Nanobody design against a DUF3791 domain-containing protein from Bacteroidales

Target sequence: MMNKIRYINMCITEFGKKFGMEPHIAFNYLKEYKGIDFLNRYYEAEHQLSLNDAINDLISICKRNGGTVE

Starting nanobody, numbered sequentially rather than by an antibody scheme: QVQLVESGGGLVQAGDSLTLSCAASGRTSDIYDMGWFRQHPGKEREFVASIDSSDGSTYYADSVKGRFTISRDDVKNMVYLQMNSLKPEDTAVYYCAALVVSSSSGDYRIQEYWGQGTQVTVSS

A model of the two together, with the target as the first chain:
Amino acid sequence: MMNKIRYINMCITEFGKKFGMEPHIAFNYLKEYKGIDFLNRYYEAEHQLSLNDAINDLISICKRNGGTVE
Amino acid sequence: QVQLVESGGGLVQAGDSLTLSCAASGRTSDIYDMGWFRQHPGKEREFVASIDSSDGSTYYADSVKGRFTISRDDVKNMVYLQMNSLKPEDTAVYYCAALVVSSSSGDYRIQEYWGQGTQVTVSS
């Protein structure tokens, strides 16, 4: 539980840094376009990837669900 | 492996309705979501709608909200796109897509599967 929460927060922060978003903006984007749901469901696989690979997965998942960030 | 077959495309008039269907077969238990994308002439595929395989949550592109509805039939492994109030701008090849995500410990795969597409043409 705590390790997953810590990981998801790290992904939010790094996603925001990559795209120039404040953390709360990045969180809202990831929540709206299924990114947070994806991290929750697939934590066991995702946290074993490099952070860059995990961010690329989030970009892909969000785009499939209406997200505009590339 | 997942196979997707679209149907229901055709030529209609502006204002008409049309329903697209997508039949999924093969290893469908690992499907994370299914959805519809469309490709306008000379453009890249764009997102239209998707539906979560677990909880049925739906997502729509802004350009179709209020006019299109995605739904599913889990018994038949079918996904539908109800398209109402069609406009000439909706003219495109519509593709069914499925995202498969592995849940196996130690193995990780995100794989996309696509149908061959169905043409929708909306004349004014």

All structures and changes in binding described here are computed predictions, and none has been confirmed by measurement.

1. The first design makes Y59L in the nanobody's CDR2. The starting sequence cannot be placed reliably on the target, so Y59 has no assignable contacts. With this mutation, recognition of the target is predicted to improve. L59 rests against target K34 and N65, where a compact aliphatic group may fit better than a ring. This design becomes the parent sequence.

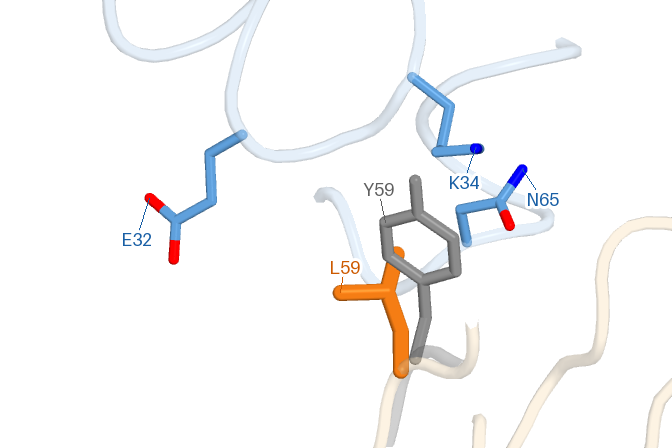
Y59L near target E32, K34 and N65, with the old side chain in gray, the new one in orange and target residues in blue. Each close-up shows one of several predicted models, with close polar atoms joined by dashes; only those that persist from model to model count as bonds in the text.

2. L99D changes a CDR3 leucine that lies against target I61 and R64. The variant is predicted to bind much more strongly than the parent sequence. D99 keeps the contact with R64 and forms a salt bridge to it. Elsewhere, nanobody Y32 now touches target K34 and hydrogen-bonds to target D37. A small polar group probably suits the surroundings of the arginine better than leucine does. L99D is carried forward.

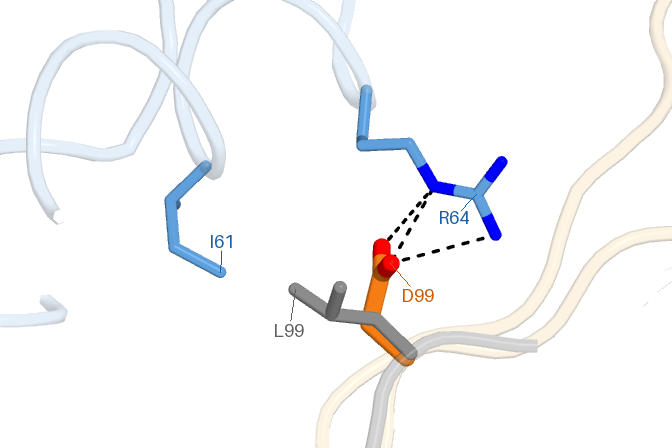
L99D with target I61 and R64.

3. D52K reverses a charge in CDR2, where D52 forms salt bridges with target K34 and R41 while lying near the like-charged target D37. The predicted consequence is greatly weakened binding. The complex can no longer be modelled with confidence, plausibly because a lysine would face two positive side chains. D52 stays.

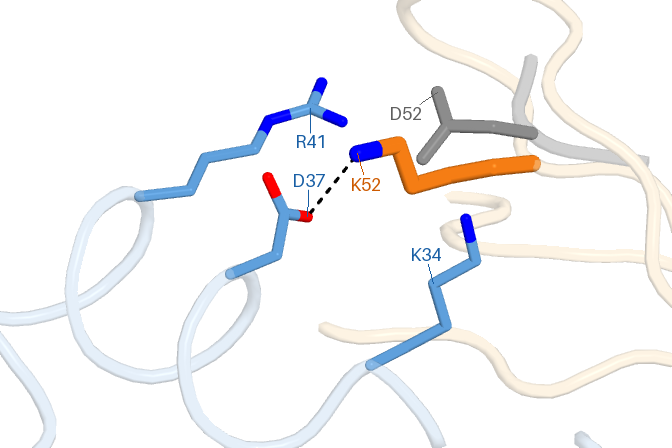
D52K with target K34, D37 and R41.

4. D52E lengthens the same acid, the partner of target K34 and R41, by one methylene. Against the parent sequence, its predicted binding is judged far worse. Again no dependable binding arrangement emerges. Charge alone is apparently insufficient: the site seems to need aspartate's short reach, and D52 is retained.

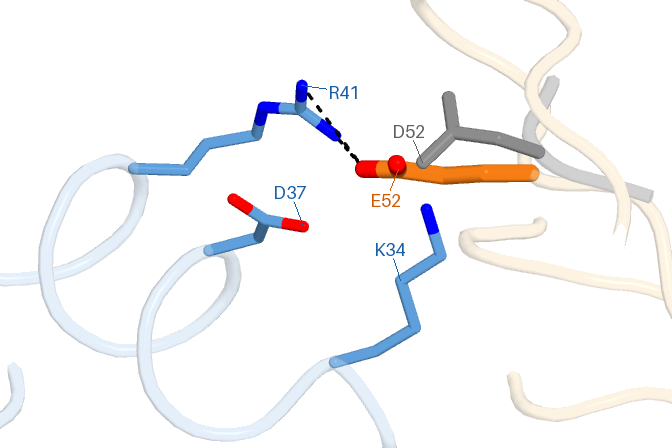
D52E with target K34, D37 and R41.

5. D33E extends a CDR1 aspartate that hydrogen-bonds to target N65. Should this mutation be made, recognition is expected to deteriorate sharply. E33 keeps the hydrogen bond, but neighbouring nanobody Y32 loses its contacts with target K34 and D37. The longer side chain may shift the loop, so that preserving one bond costs others. The parent sequence is unchanged.

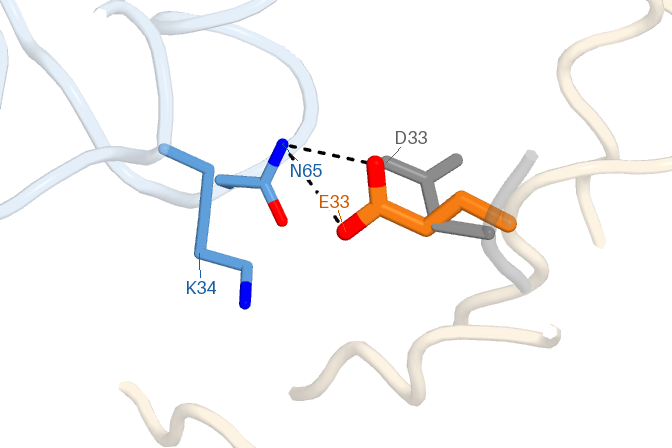
D33E with target K34 and N65.

6. I110K replaces a CDR3 isoleucine that sits against target F38, D57 and I61. In the model, this variant seems to bind far less strongly than the parent sequence, and its placement becomes uncertain. Although D57 offers an opposite charge, F38 and I61 form a nonpolar patch where burying lysine is probably costly. I110 stays.

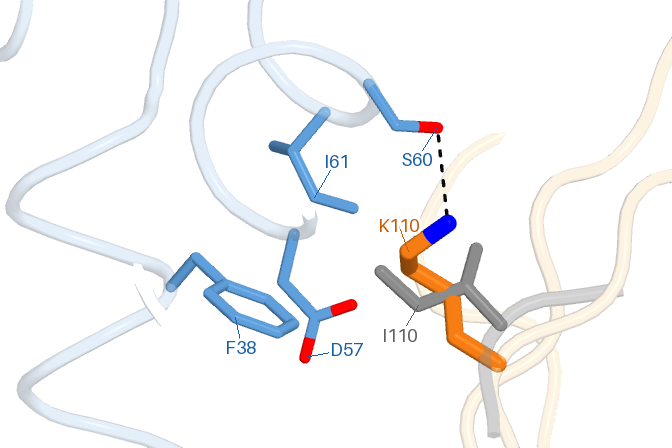
I110K with target F38, D57, S60 and I61.

7. E112R changes a CDR3 glutamate that touches target R64 and forms a salt bridge with it. The computed consequence is severely weakened binding. No reliable complex is found, and repulsion between the two arginines is a likely cause. The mutation is dropped.

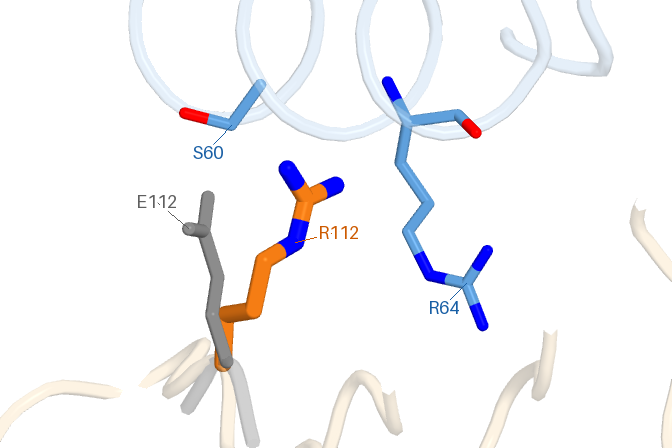
E112R with target S60 and R64.

8. R109K exchanges one basic residue for another in CDR3, where R109 has no consistent contact with the target. Compared with the parent sequence, predicted binding is judged better. K109 also lacks a lasting contact, but nanobody Y108 gains a hydrogen bond to target E46 and a contact with target L49, and nanobody D99 reaches target I61. Some contacts disappear, including those of nanobody V101 with target F38 and nanobody I110 with target I61. The benefit is probably indirect, through the shape of the loop. R109K joins the parent sequence.

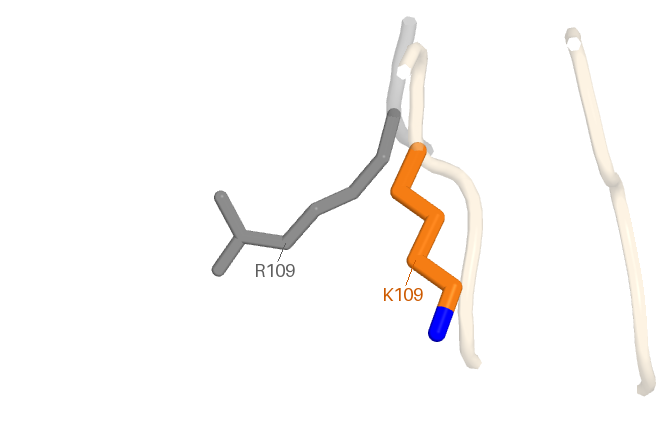
R109K, with no target residue close enough to be drawn.

9. L59Y restores the original CDR2 tyrosine where leucine touches target K34 and N65. With this reversion, recognition is predicted to deteriorate. Y59 meets the same two residues. Nanobody S50 loses a contact with target N65, while nanobody D33 gains a salt bridge to target K34. These mixed changes do not clearly explain the result, but the preference agrees with the first design, and L59 stays.

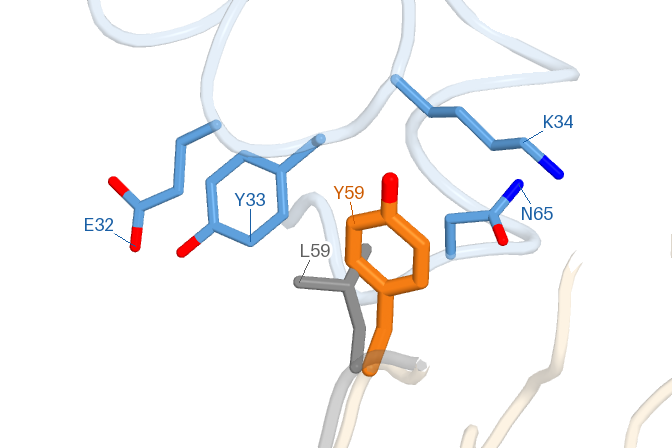
L59Y with target E32, Y33, K34 and N65.

10. D52Y puts an aromatic ring in place of the CDR2 acid that bridges target K34 and R41. The variant appears, by prediction, to bind much less strongly than the parent sequence. Y52 still touches K34, but both salt bridges are gone, as are the contacts of nanobody Y32 with target K34 and D37. Relieving the repulsion from D37 evidently does not compensate, so D52 is kept.

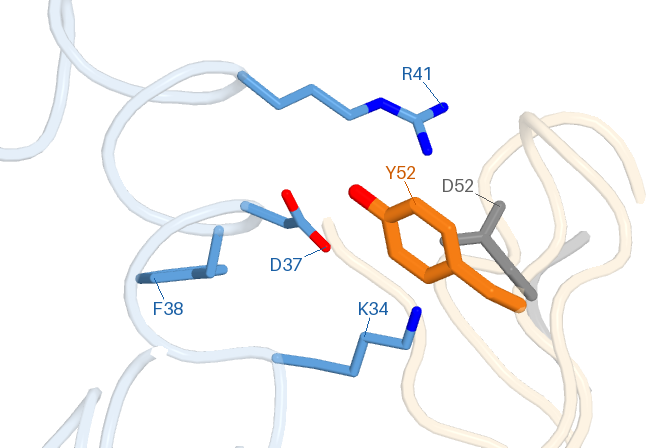
D52Y with target K34, D37, F38 and R41.

11. V101K changes a CDR3 valine that leans on target Y42. The modelled consequence is a large loss of binding. The nanobody has no trustworthy position on the target, perhaps because a long, charged side chain cannot replace a small nonpolar one against the ring. V101 remains.

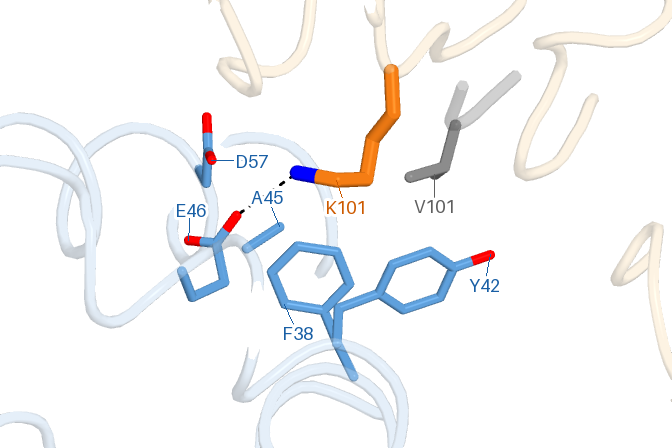
V101K with target F38, Y42, A45, E46 and D57.

12. D99Q removes the charge from the CDR3 residue that touches target I61 and R64 and forms a salt bridge with the latter. Its predicted binding is judged about equivalent to that of the parent sequence. Q99 keeps both contacts without the salt bridge, and nanobody I110 regains target I61. Polarity may therefore matter more here than formal charge. With no clear gain, D99 stays.

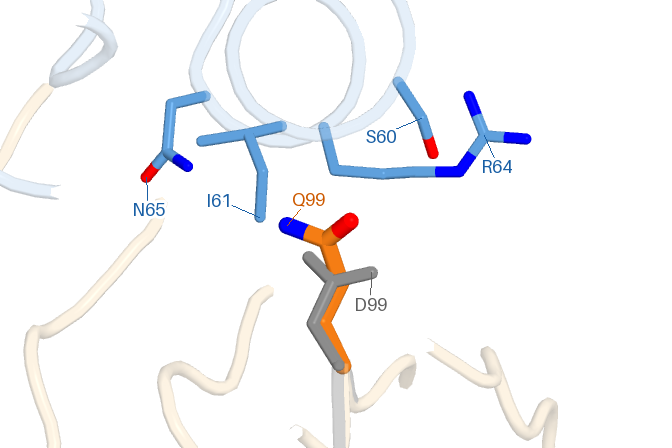
D99Q with target S60, I61, R64 and N65.

13. D99L returns leucine to this site, replacing the aspartate that lies by target I61 and pairs with target R64. Recognition is expected to deteriorate greatly. L99 touches both residues, yet nanobody Y32 loses its hydrogen bonds to target D37 and the backbone of target K34. New salt bridges from nanobody D55 to target K34 and R41 do not make up the difference. A nonpolar residue here seems to alter how the nanobody sits, and it is not adopted.

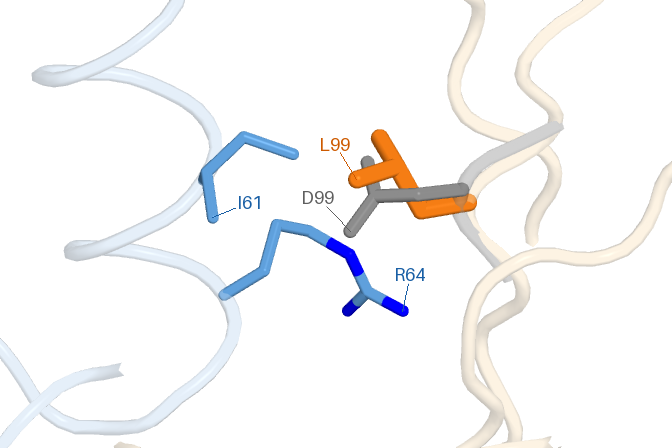
D99L with target I61 and R64.

14. D99Y introduces a large ring at the same aspartate, beside target I61 and R64. This variant is modelled as binding far less strongly than the parent sequence. Y99 touches both and hydrogen-bonds to target S60, but the salt bridge is lost, along with the bond from nanobody Y32 to the target K34 backbone. The hydroxyl probably cannot offset the bulky, mostly nonpolar ring. D99 is retained.

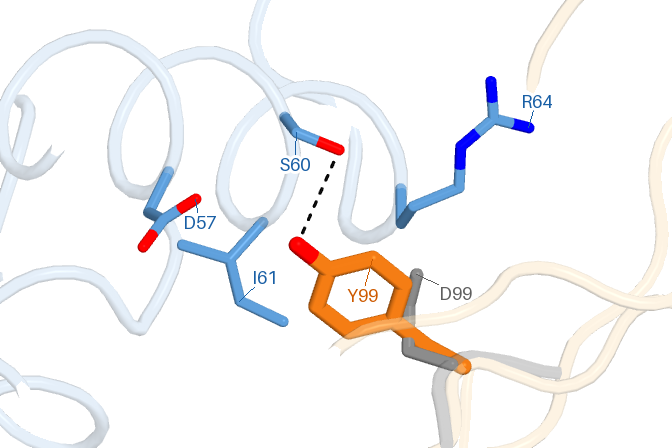
D99Y with target D57, S60, I61 and R64.

15. D33L replaces the CDR1 aspartate that hydrogen-bonds to target N65 with a nonpolar residue of similar shape. The predicted consequence is much weaker binding. The complex cannot be placed confidently, and leucine's side chain could not supply that bond. Together with D33E, this suggests a need for both short length and polarity. D33 stays.

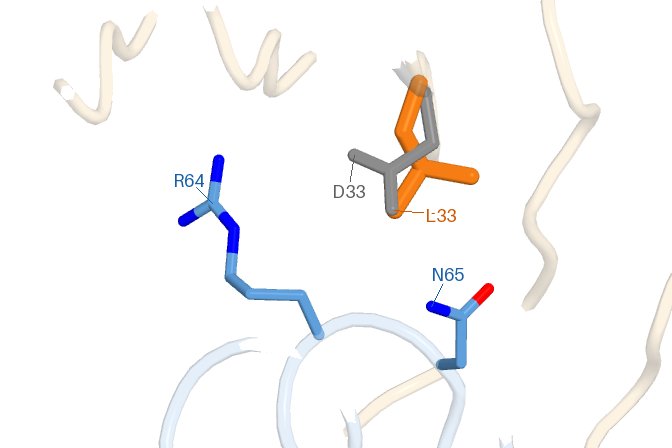
D33L with target R64 and N65.

16. D99M places a flexible, nonpolar side chain where the CDR3 aspartate contacts target I61 and pairs with target R64. Against the parent sequence, its computed binding is judged worse. M99 lies against target S60 and R64, and nanobody Y32 again loses its hold on target K34 and D37. Flexibility may explain why the penalty is smaller than with leucine or tyrosine. The parent sequence keeps D99.

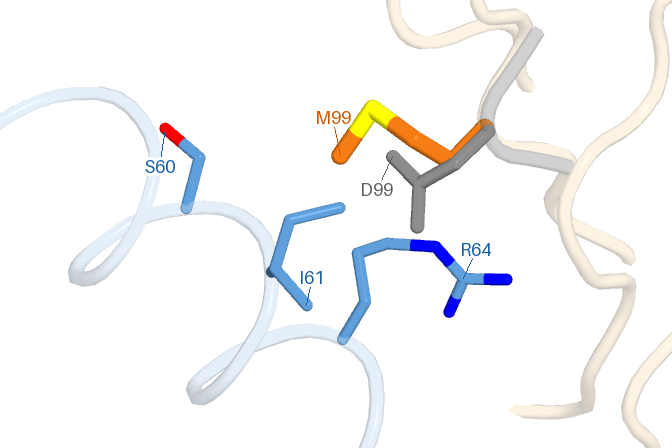
D99M with target S60, I61 and R64.

17. E112Y trades the CDR3 glutamate, with its salt bridge to target R64, for an aromatic residue. Should this mutation be made, recognition is predicted to improve. Y112 lies against target S60 and R64. The backbones of nanobody A98 and Y113 gain hydrogen bonds to R64, and nanobody D33 gains a salt bridge to target K34. A ring can lie along an arginine without the repulsion expected from E112R, and nanobody D99 still supplies a countercharge. E112Y is carried forward.

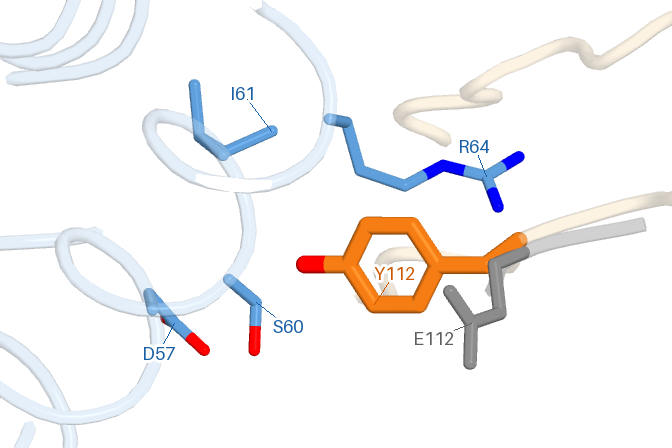
E112Y with target D57, S60, I61 and R64.

The best design overall carries Y59L, L99D, R109K and E112Y. It is predicted to bind far better than the starting nanobody, with a confidently modelled interface.

Final sequence: QVQLVESGGGLVQAGDSLTLSCAASGRTSDIYDMGWFRQHPGKEREFVASIDSSDGSTLYADSVKGRFTISRDDVKNMVYLQMNSLKPEDTAVYYCAADVVSSSSGDYKIQYYWGQGTQVTVSS

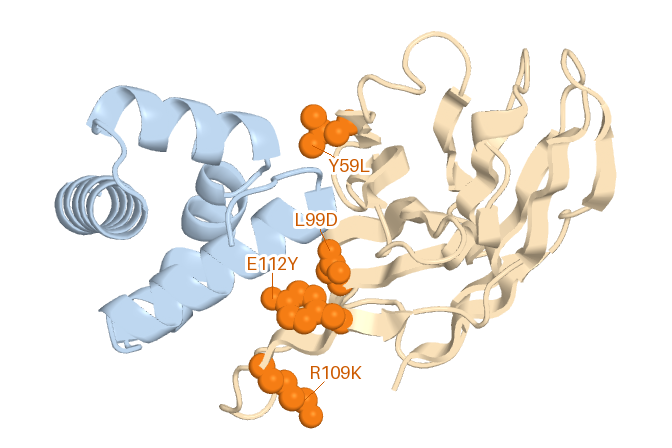
The whole final complex, with the target in pale blue, the nanobody in pale orange and the side chains that differ from the start as orange spheres.

The predictions favor a binder that surrounds target R64. Nanobody position 99 does best with a modest polar side chain, aspartate or glutamine, and position 112 with tyrosine. Framework residues F37, F47 and W114 also touch this arginine, though none was varied.

Around target K34, R41 and N65, the predictions favor short acids at nanobody positions 33 and 52, with leucine at 59. Nanobody Y32 spans target K34, D37, F38, R41, Y42 and I61. It was not mutated, but it loses contacts in several designs with weaker predicted binding.

Near target F38 and Y42, the nonpolar nanobody residues I110 and V101 are preferred over lysine. Nanobody Y108 extends the interface to target E46 and L49, apparently helped by lysine at 109.

The predictions argue against positive charge at nanobody positions 52, 101, 110 and 112, against replacing either aspartate at 33 or 52, even with glutamate, and against hydrophobic or bulky side chains at 99.